A minibinder against a fungal stress-response A/B barrel protein

A methionine, its flexible, nonpolar side chain projecting from a helix, marks the site considered here. The target is the stress-response A/B barrel domain-containing protein from Leotiomycetes incertae sedis, and its partner is a helical minibinder of 63 residues.

Target sequence: MPKVIHIVHFKFFSTAKEDSIRNVCLRFISLKDACKHPISKQPYIVSVVGGKDNSPEGLQNGYSHSFILEFSSTDDRDYYIKHDPDHMAFGGYLTGIVENNVMVMDFTPGVF

Starting binder: MSEREREAARFAELIAQLDPEDQRAMLGWIRMFLAQGGPFADALESLEYFVAAMKERRRRRRR

Predicted starting complex, target first:
Amino acid sequence: MPKVIHIVHFKFFSTAKEDSIRNVCLRFISLKDACKHPISKQPYIVSVVGGKDNSPEGLQNGYSHSFILEFSSTDDRDYYIKHDPDHMAFGGYLTGIVENNVMVMDFTPGVF
Amino acid sequence: MSEREREAARFAELIAQLDPEDQRAMLGWIRMFLAQGGPFADALESLEYFVAAMKERRRRRRR
Repeated sequence: MPKVIHIVHFKFFSTAKEDSIRNVCLRFISLKDACKHPISKQPYIVSVVGGKDNSPEGLQNGYSHSFILEFSSTDDRDYYIKHDPDHMAFGGYLTGIVENNVMVMDFTPGVF
Repeated sequence: MSEREREAARFAELIAQLDPEDQRAMLGWIRMFLAQGGPFADALESLEYFVAAMKERRRRRRR
């Protein structure tokens, strides 16, 4: 089954507090354990990794943090995006902390 | 009753079923979704799923 890589880049408002930024990041990482498949009732996200940009090239276009999720299938990725209640609650938590211009890219490894 | 009025009534009905913390989360998500051009009907469907999930979690905690 084709795996999906889901990449998310954040810009934080200049007024966002350090604790709020940290809590957003930790909450995002926690989705690996919190998000459950509606049928199996088990975690279905293969991996979540993320961090603060430390690239010296200066090509970040104002984005400061990135998160990479892996799914086993397009069906799991679609459930995450459209229906997962923990993902939806996390998305709501971003209001006033993360700027609205979140950048998202999805791909299947090796498909060009 | 217009389709828009039916959707608004259903939205209000669903939001009212959430406790205050869940209301804030879901309204925040919906606002971002709509601001990016997401259709209201899709936001309403997501809210339906969210409310059902929160009710199920409340039932399980009380058992």

All structures and binding effects described here are computed and would need confirming by experiment.

The methionine is target M88. From binder helix 2, M26 and W29 rest against it, with W29 also covering target G91 and A25 meeting target A89. From binder helix 3, F50 lies across target P85, M88 and A89, while A53 touches P85. Binder E45 and Y49 lean on target H83, S46 hydrogen-bonds to the backbone of target K82, and R57 forms a salt bridge with target D86. Each variant carries substitutions in the template, the best binder so far, and is compared with it.

The F50I variant is predicted to be a weaker binder than the template. No reliable bound arrangement emerges, suggesting that branched isoleucine cannot replace the broad ring over target P85, M88 and A89.

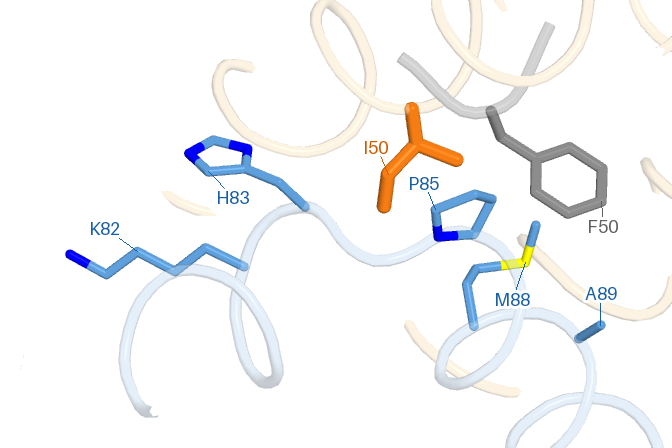
F50I near target P85, M88 and A89, with the old side chain gray, the new one orange and target residues blue. Dashes in these pictures mark polar contacts in a single prediction; the text follows the consensus of the predictions, so the two can differ.

If F50A is introduced, the target is expected to find the binder a looser partner. Alanine removes the ring altogether, presumably leaving the nonpolar patch around target M88 uncovered, and the binder's placement is again uncertain.

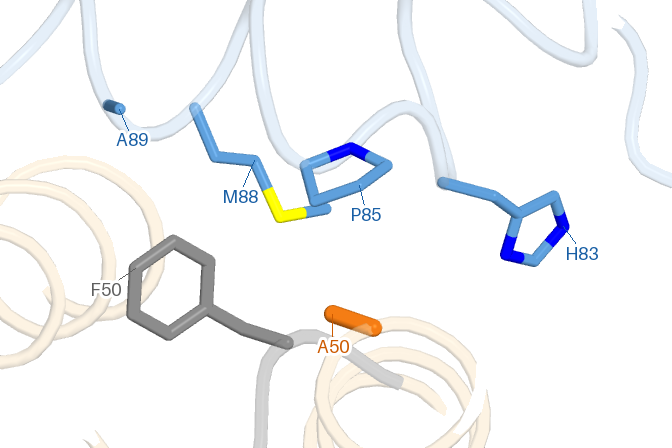
F50A beside target H83, P85, M88 and A89.

The G28S form is computed to perform about on a par with the template. Glycine in helix 2 only grazes target G92 and T95, whereas serine hydrogen-bonds to T95 and the G91 backbone. Binder W29 also gains hydrogen bonds to the backbone of target H87 and M88. These bonds may merely repay the cost of displacing water, and glycine stays.

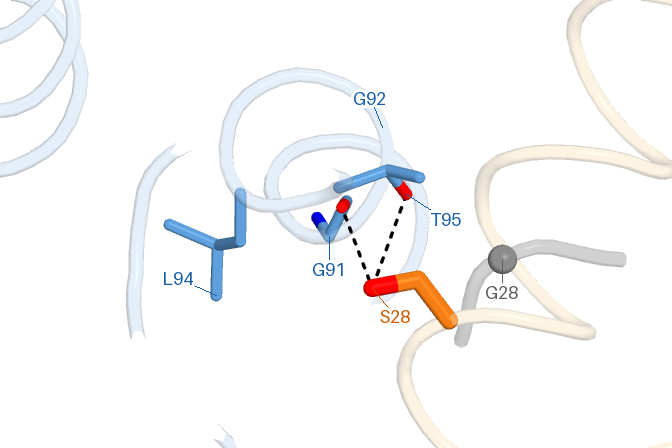
G28S beside target G91, G92 and T95.

The F33L variant is predicted to be a far stronger binder and becomes the template. Neither side chain at this helix 2 position holds a steady contact with the target, although binder W29 now rests against target H87. Leucine may let the helix settle differently, but G28S brings that same contact without benefit, so the contacts leave the gain unexplained.

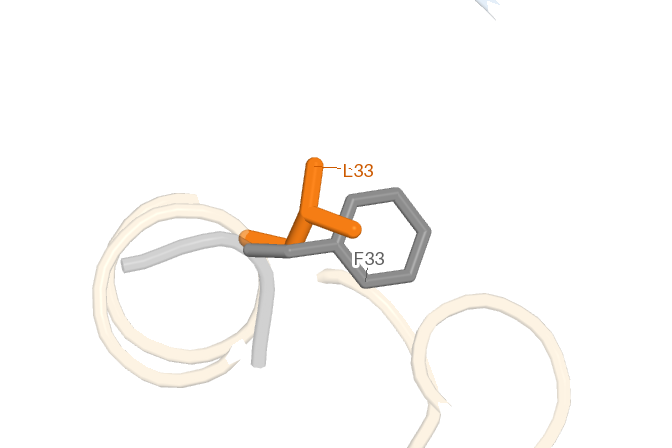
F33L, with no target residue near enough to be drawn.

With G28Q/R31H, the target is expected to find a far looser partner. Glutamine presses against target G92 and T95, which glycine only skims. Histidine keeps the arginine's faint contact with target N100 but loses that with T95. Crowding or the lost positive charge could be responsible, and the pair does not distinguish them.

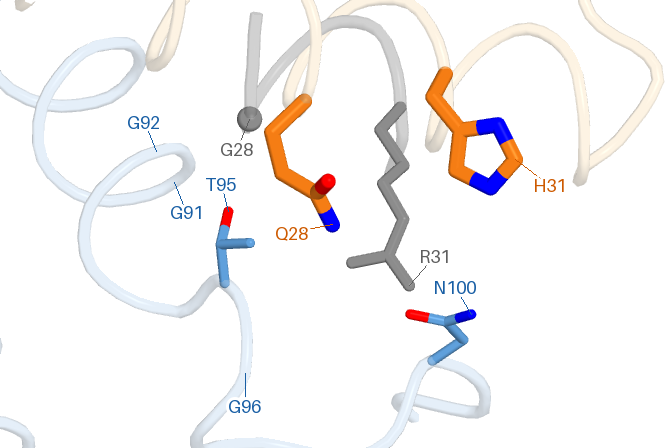
G28Q/R31H near target G92, T95 and N100.

The R57S form is computed to perform far worse than the template. Serine, short and neutral, loses the salt bridge to target D86 and makes no lasting contact in its place. The charge pair probably anchors this end of helix 3.

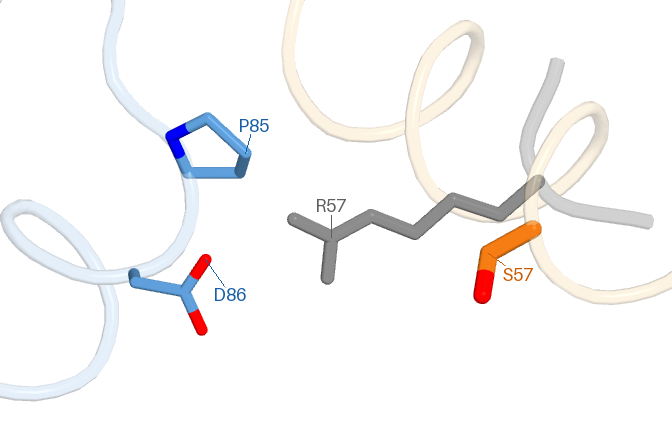
R57S opposite target P85 and D86.

The W29Y/R57K variant is predicted to be a far weaker binder. Tyrosine stays against target M88 and G91, trading contact with H87 for a hydrogen bond to the I81 backbone. Lysine still pairs with target D86, so a salt bridge there is not enough to protect this combination.

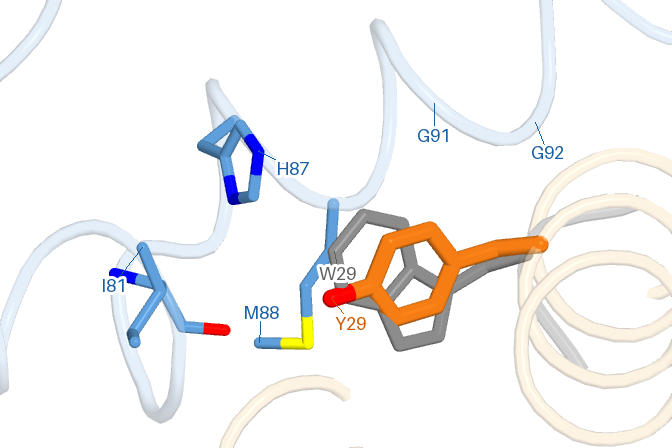
W29Y among target I81, H87, M88 and G91.

If A25H/M26F is built into helix 2, the modelled binder becomes a looser partner. The new rings meet the same target residues as their predecessors, A89 and M88 respectively. Binder M32 gains contact with target L94 and binder E45 hydrogen-bonds to target H83, but W29 parts from target H87. The rigid side chains may shift the helix unfavorably.

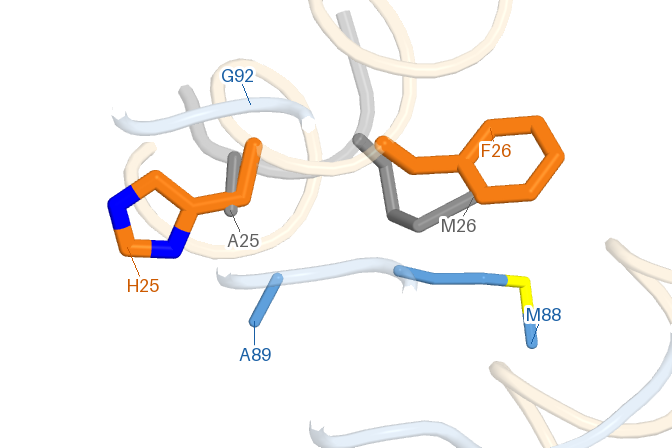
A25H/M26F beside target M88, A89 and G92.

The M26F/R31W form is computed to perform worse than the template. Phenylalanine keeps the contact with target M88, and tryptophan settles on target N100, which arginine only brushes. Binder M32 reaches target N100 and V102, and binder Q36 hydrogen-bonds to the V102 backbone. Both variants containing M26F lose ground despite new contacts, hinting that flexible methionine fits M88 better, though neither isolates that substitution.

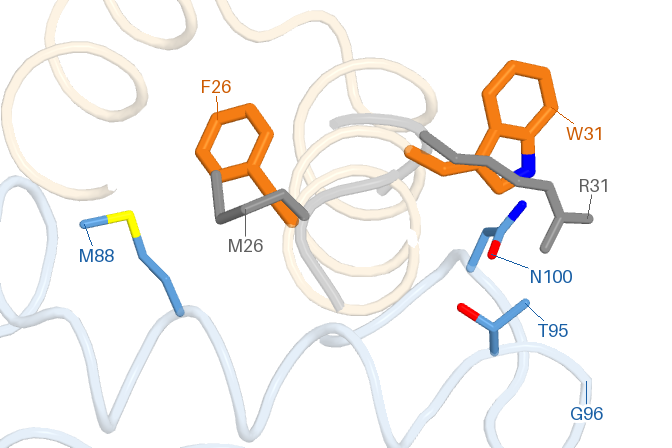
M26F/R31W near target M88, T95 and N100.

The F50I variant, now made on the template containing L33, is predicted to be a far weaker binder. Phenylalanine here covers target P85 and M88, and with isoleucine the complex cannot be modelled with confidence. The improved template evidently still depends on the ring.

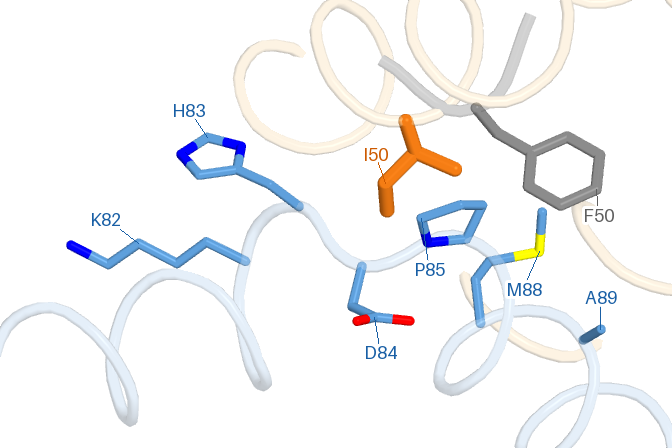
F50I near target H83, P85, M88 and A89.

With M32F/A35G, the target is expected to find a tighter partner, and both substitutions are carried forward. Neither original helix 2 residue engages the target steadily. Phenylalanine now brushes target N100 and V102, while glycine remains out of contact. So light a touch hardly explains the gain, which cannot be assigned to either substitution alone.

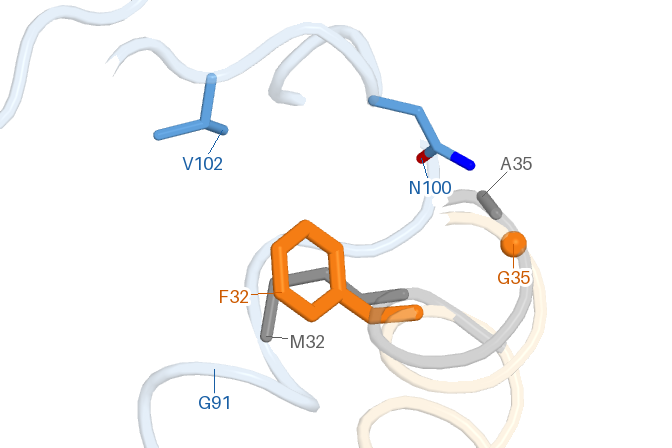
M32F/A35G near target G91, N100 and V102.

The A25N/S46R form is computed to perform far worse than the template. Binder A25 meets target A89 and S46 by now lies against target M88, but the variant has no dependable placement. A polar amide beside alanine, or a bulky charge beside methionine, could disturb this nonpolar surface.

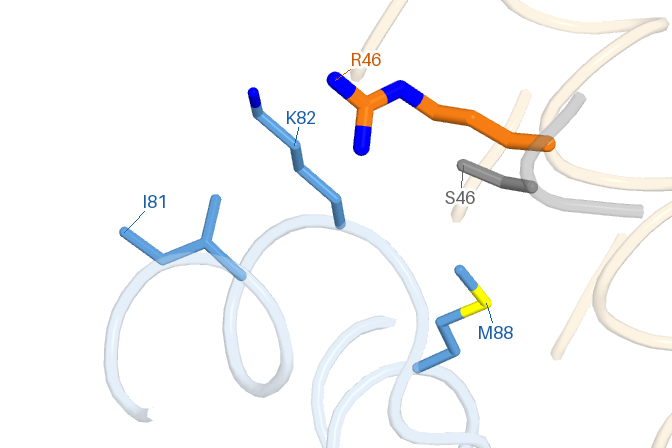
S46R beside target I81, K82 and M88.

The W29Y variant is predicted to bind about as well as the template, which keeps its tryptophan. Tyrosine gives up target H87 but still covers M88 and G91, and binder F32 settles onto target N100. This tolerance points to R57K, or its combination with tyrosine, as the trouble in W29Y/R57K, although the templates differ. Arginine's flat guanidinium group may hold target D86 in a way lysine cannot.

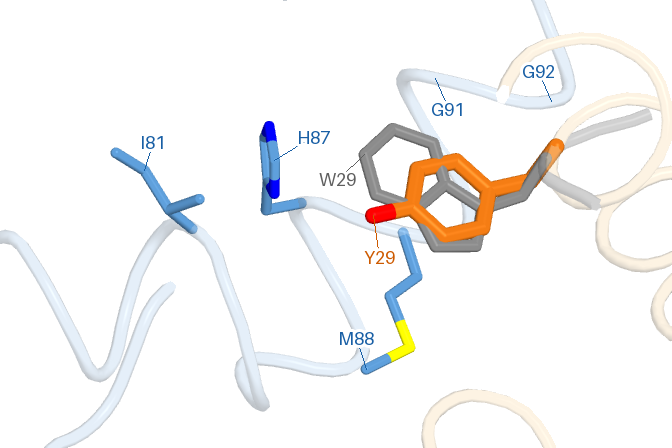
W29Y beside target H87, M88 and G91.

If W29Q is introduced, the target is expected to find a far looser partner. No convincing complex replaces the one in which tryptophan covers target H87, M88 and G91. Glycine leaves the target backbone exposed, a surface that probably suits a flat aromatic ring much better than a flexible polar chain.

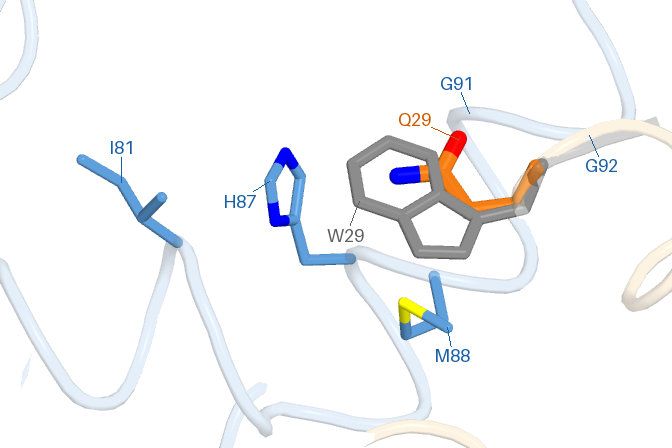
W29Q facing target H87, M88 and G91.

The E45Q/F50L form is computed to perform far worse than the template. It removes the charge next to target H83 and the ring over target P85 and M88, leaving the binding geometry unresolved. The result agrees with the other replacements of binder F50, though E45Q may contribute.

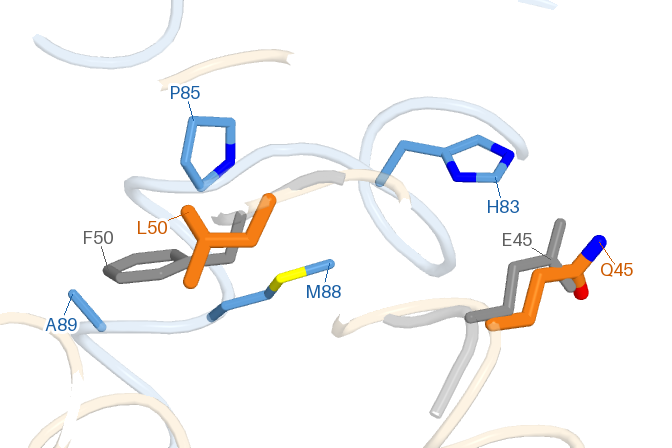
E45Q/F50L near target H83, P85 and M88.

The A25R/F32Y variant is predicted to be a weaker binder. Arginine retains the contact with target A89 but brings its positive charge close to target R27. Tyrosine, like phenylalanine, only skims target N100 and V102. Repulsion is a plausible cause, although the added hydroxyl is not tested separately.

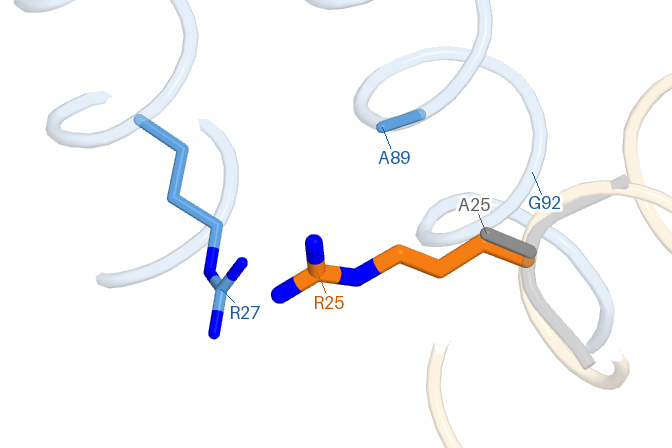
A25R near target R27, A89 and G92.

With A25L, the target is expected to find a tighter partner, and the substitution is kept. Leucine preserves alanine's contact with target A89 and extends to target Y93, while binder E45 gains a hydrogen bond to target H83. The longer side chain probably buries more nonpolar surface without placing a charge near target R27.

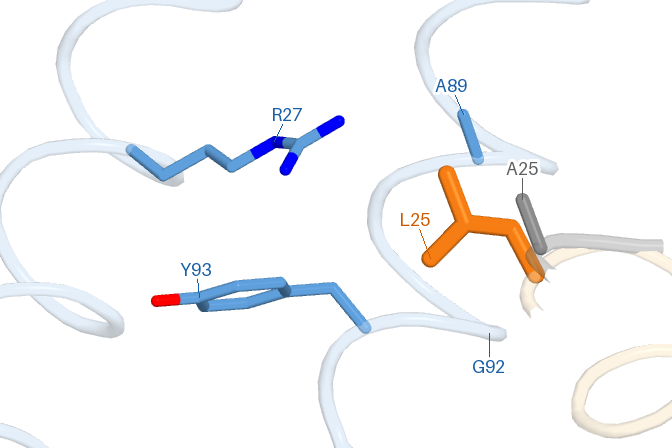
A25L among target R27, A89, G92 and Y93.

The best design overall is A25L/M32F/F33L/A35G, which has a confidently modelled interface and is predicted to bind far better than the starting binder.

Final binder: MSEREREAARFAELIAQLDPEDQRLMLGWIRFLLGQGGPFADALESLEYFVAAMKERRRRRRR

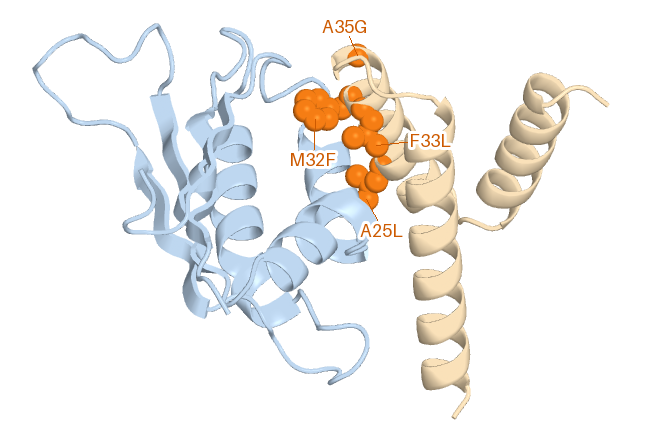
The final complex, with the target pale blue, the binder pale orange and side chains that differ from the start as orange spheres.

The predictions favor a binder that surrounds target M88 with nonpolar side chains: phenylalanine at binder position 50, tryptophan or tyrosine at 29, and probably methionine at 26. Leucine at 25 extends that cover to target A89 and Y93. At the polar edge, binder R57 pairs with target D86, while E45 and Y49 meet target H83, though neither of these two is tested alone. Leucine at 33 and the F32/G35 pair are also favored, despite little direct contact. The predictions argue against removing the rings at 29 and 50 or replacing the arginine at 57. Less certainly, because the evidence comes from paired substitutions, they disfavor polar or positive residues at 25 and bulky ones at 28 and 46.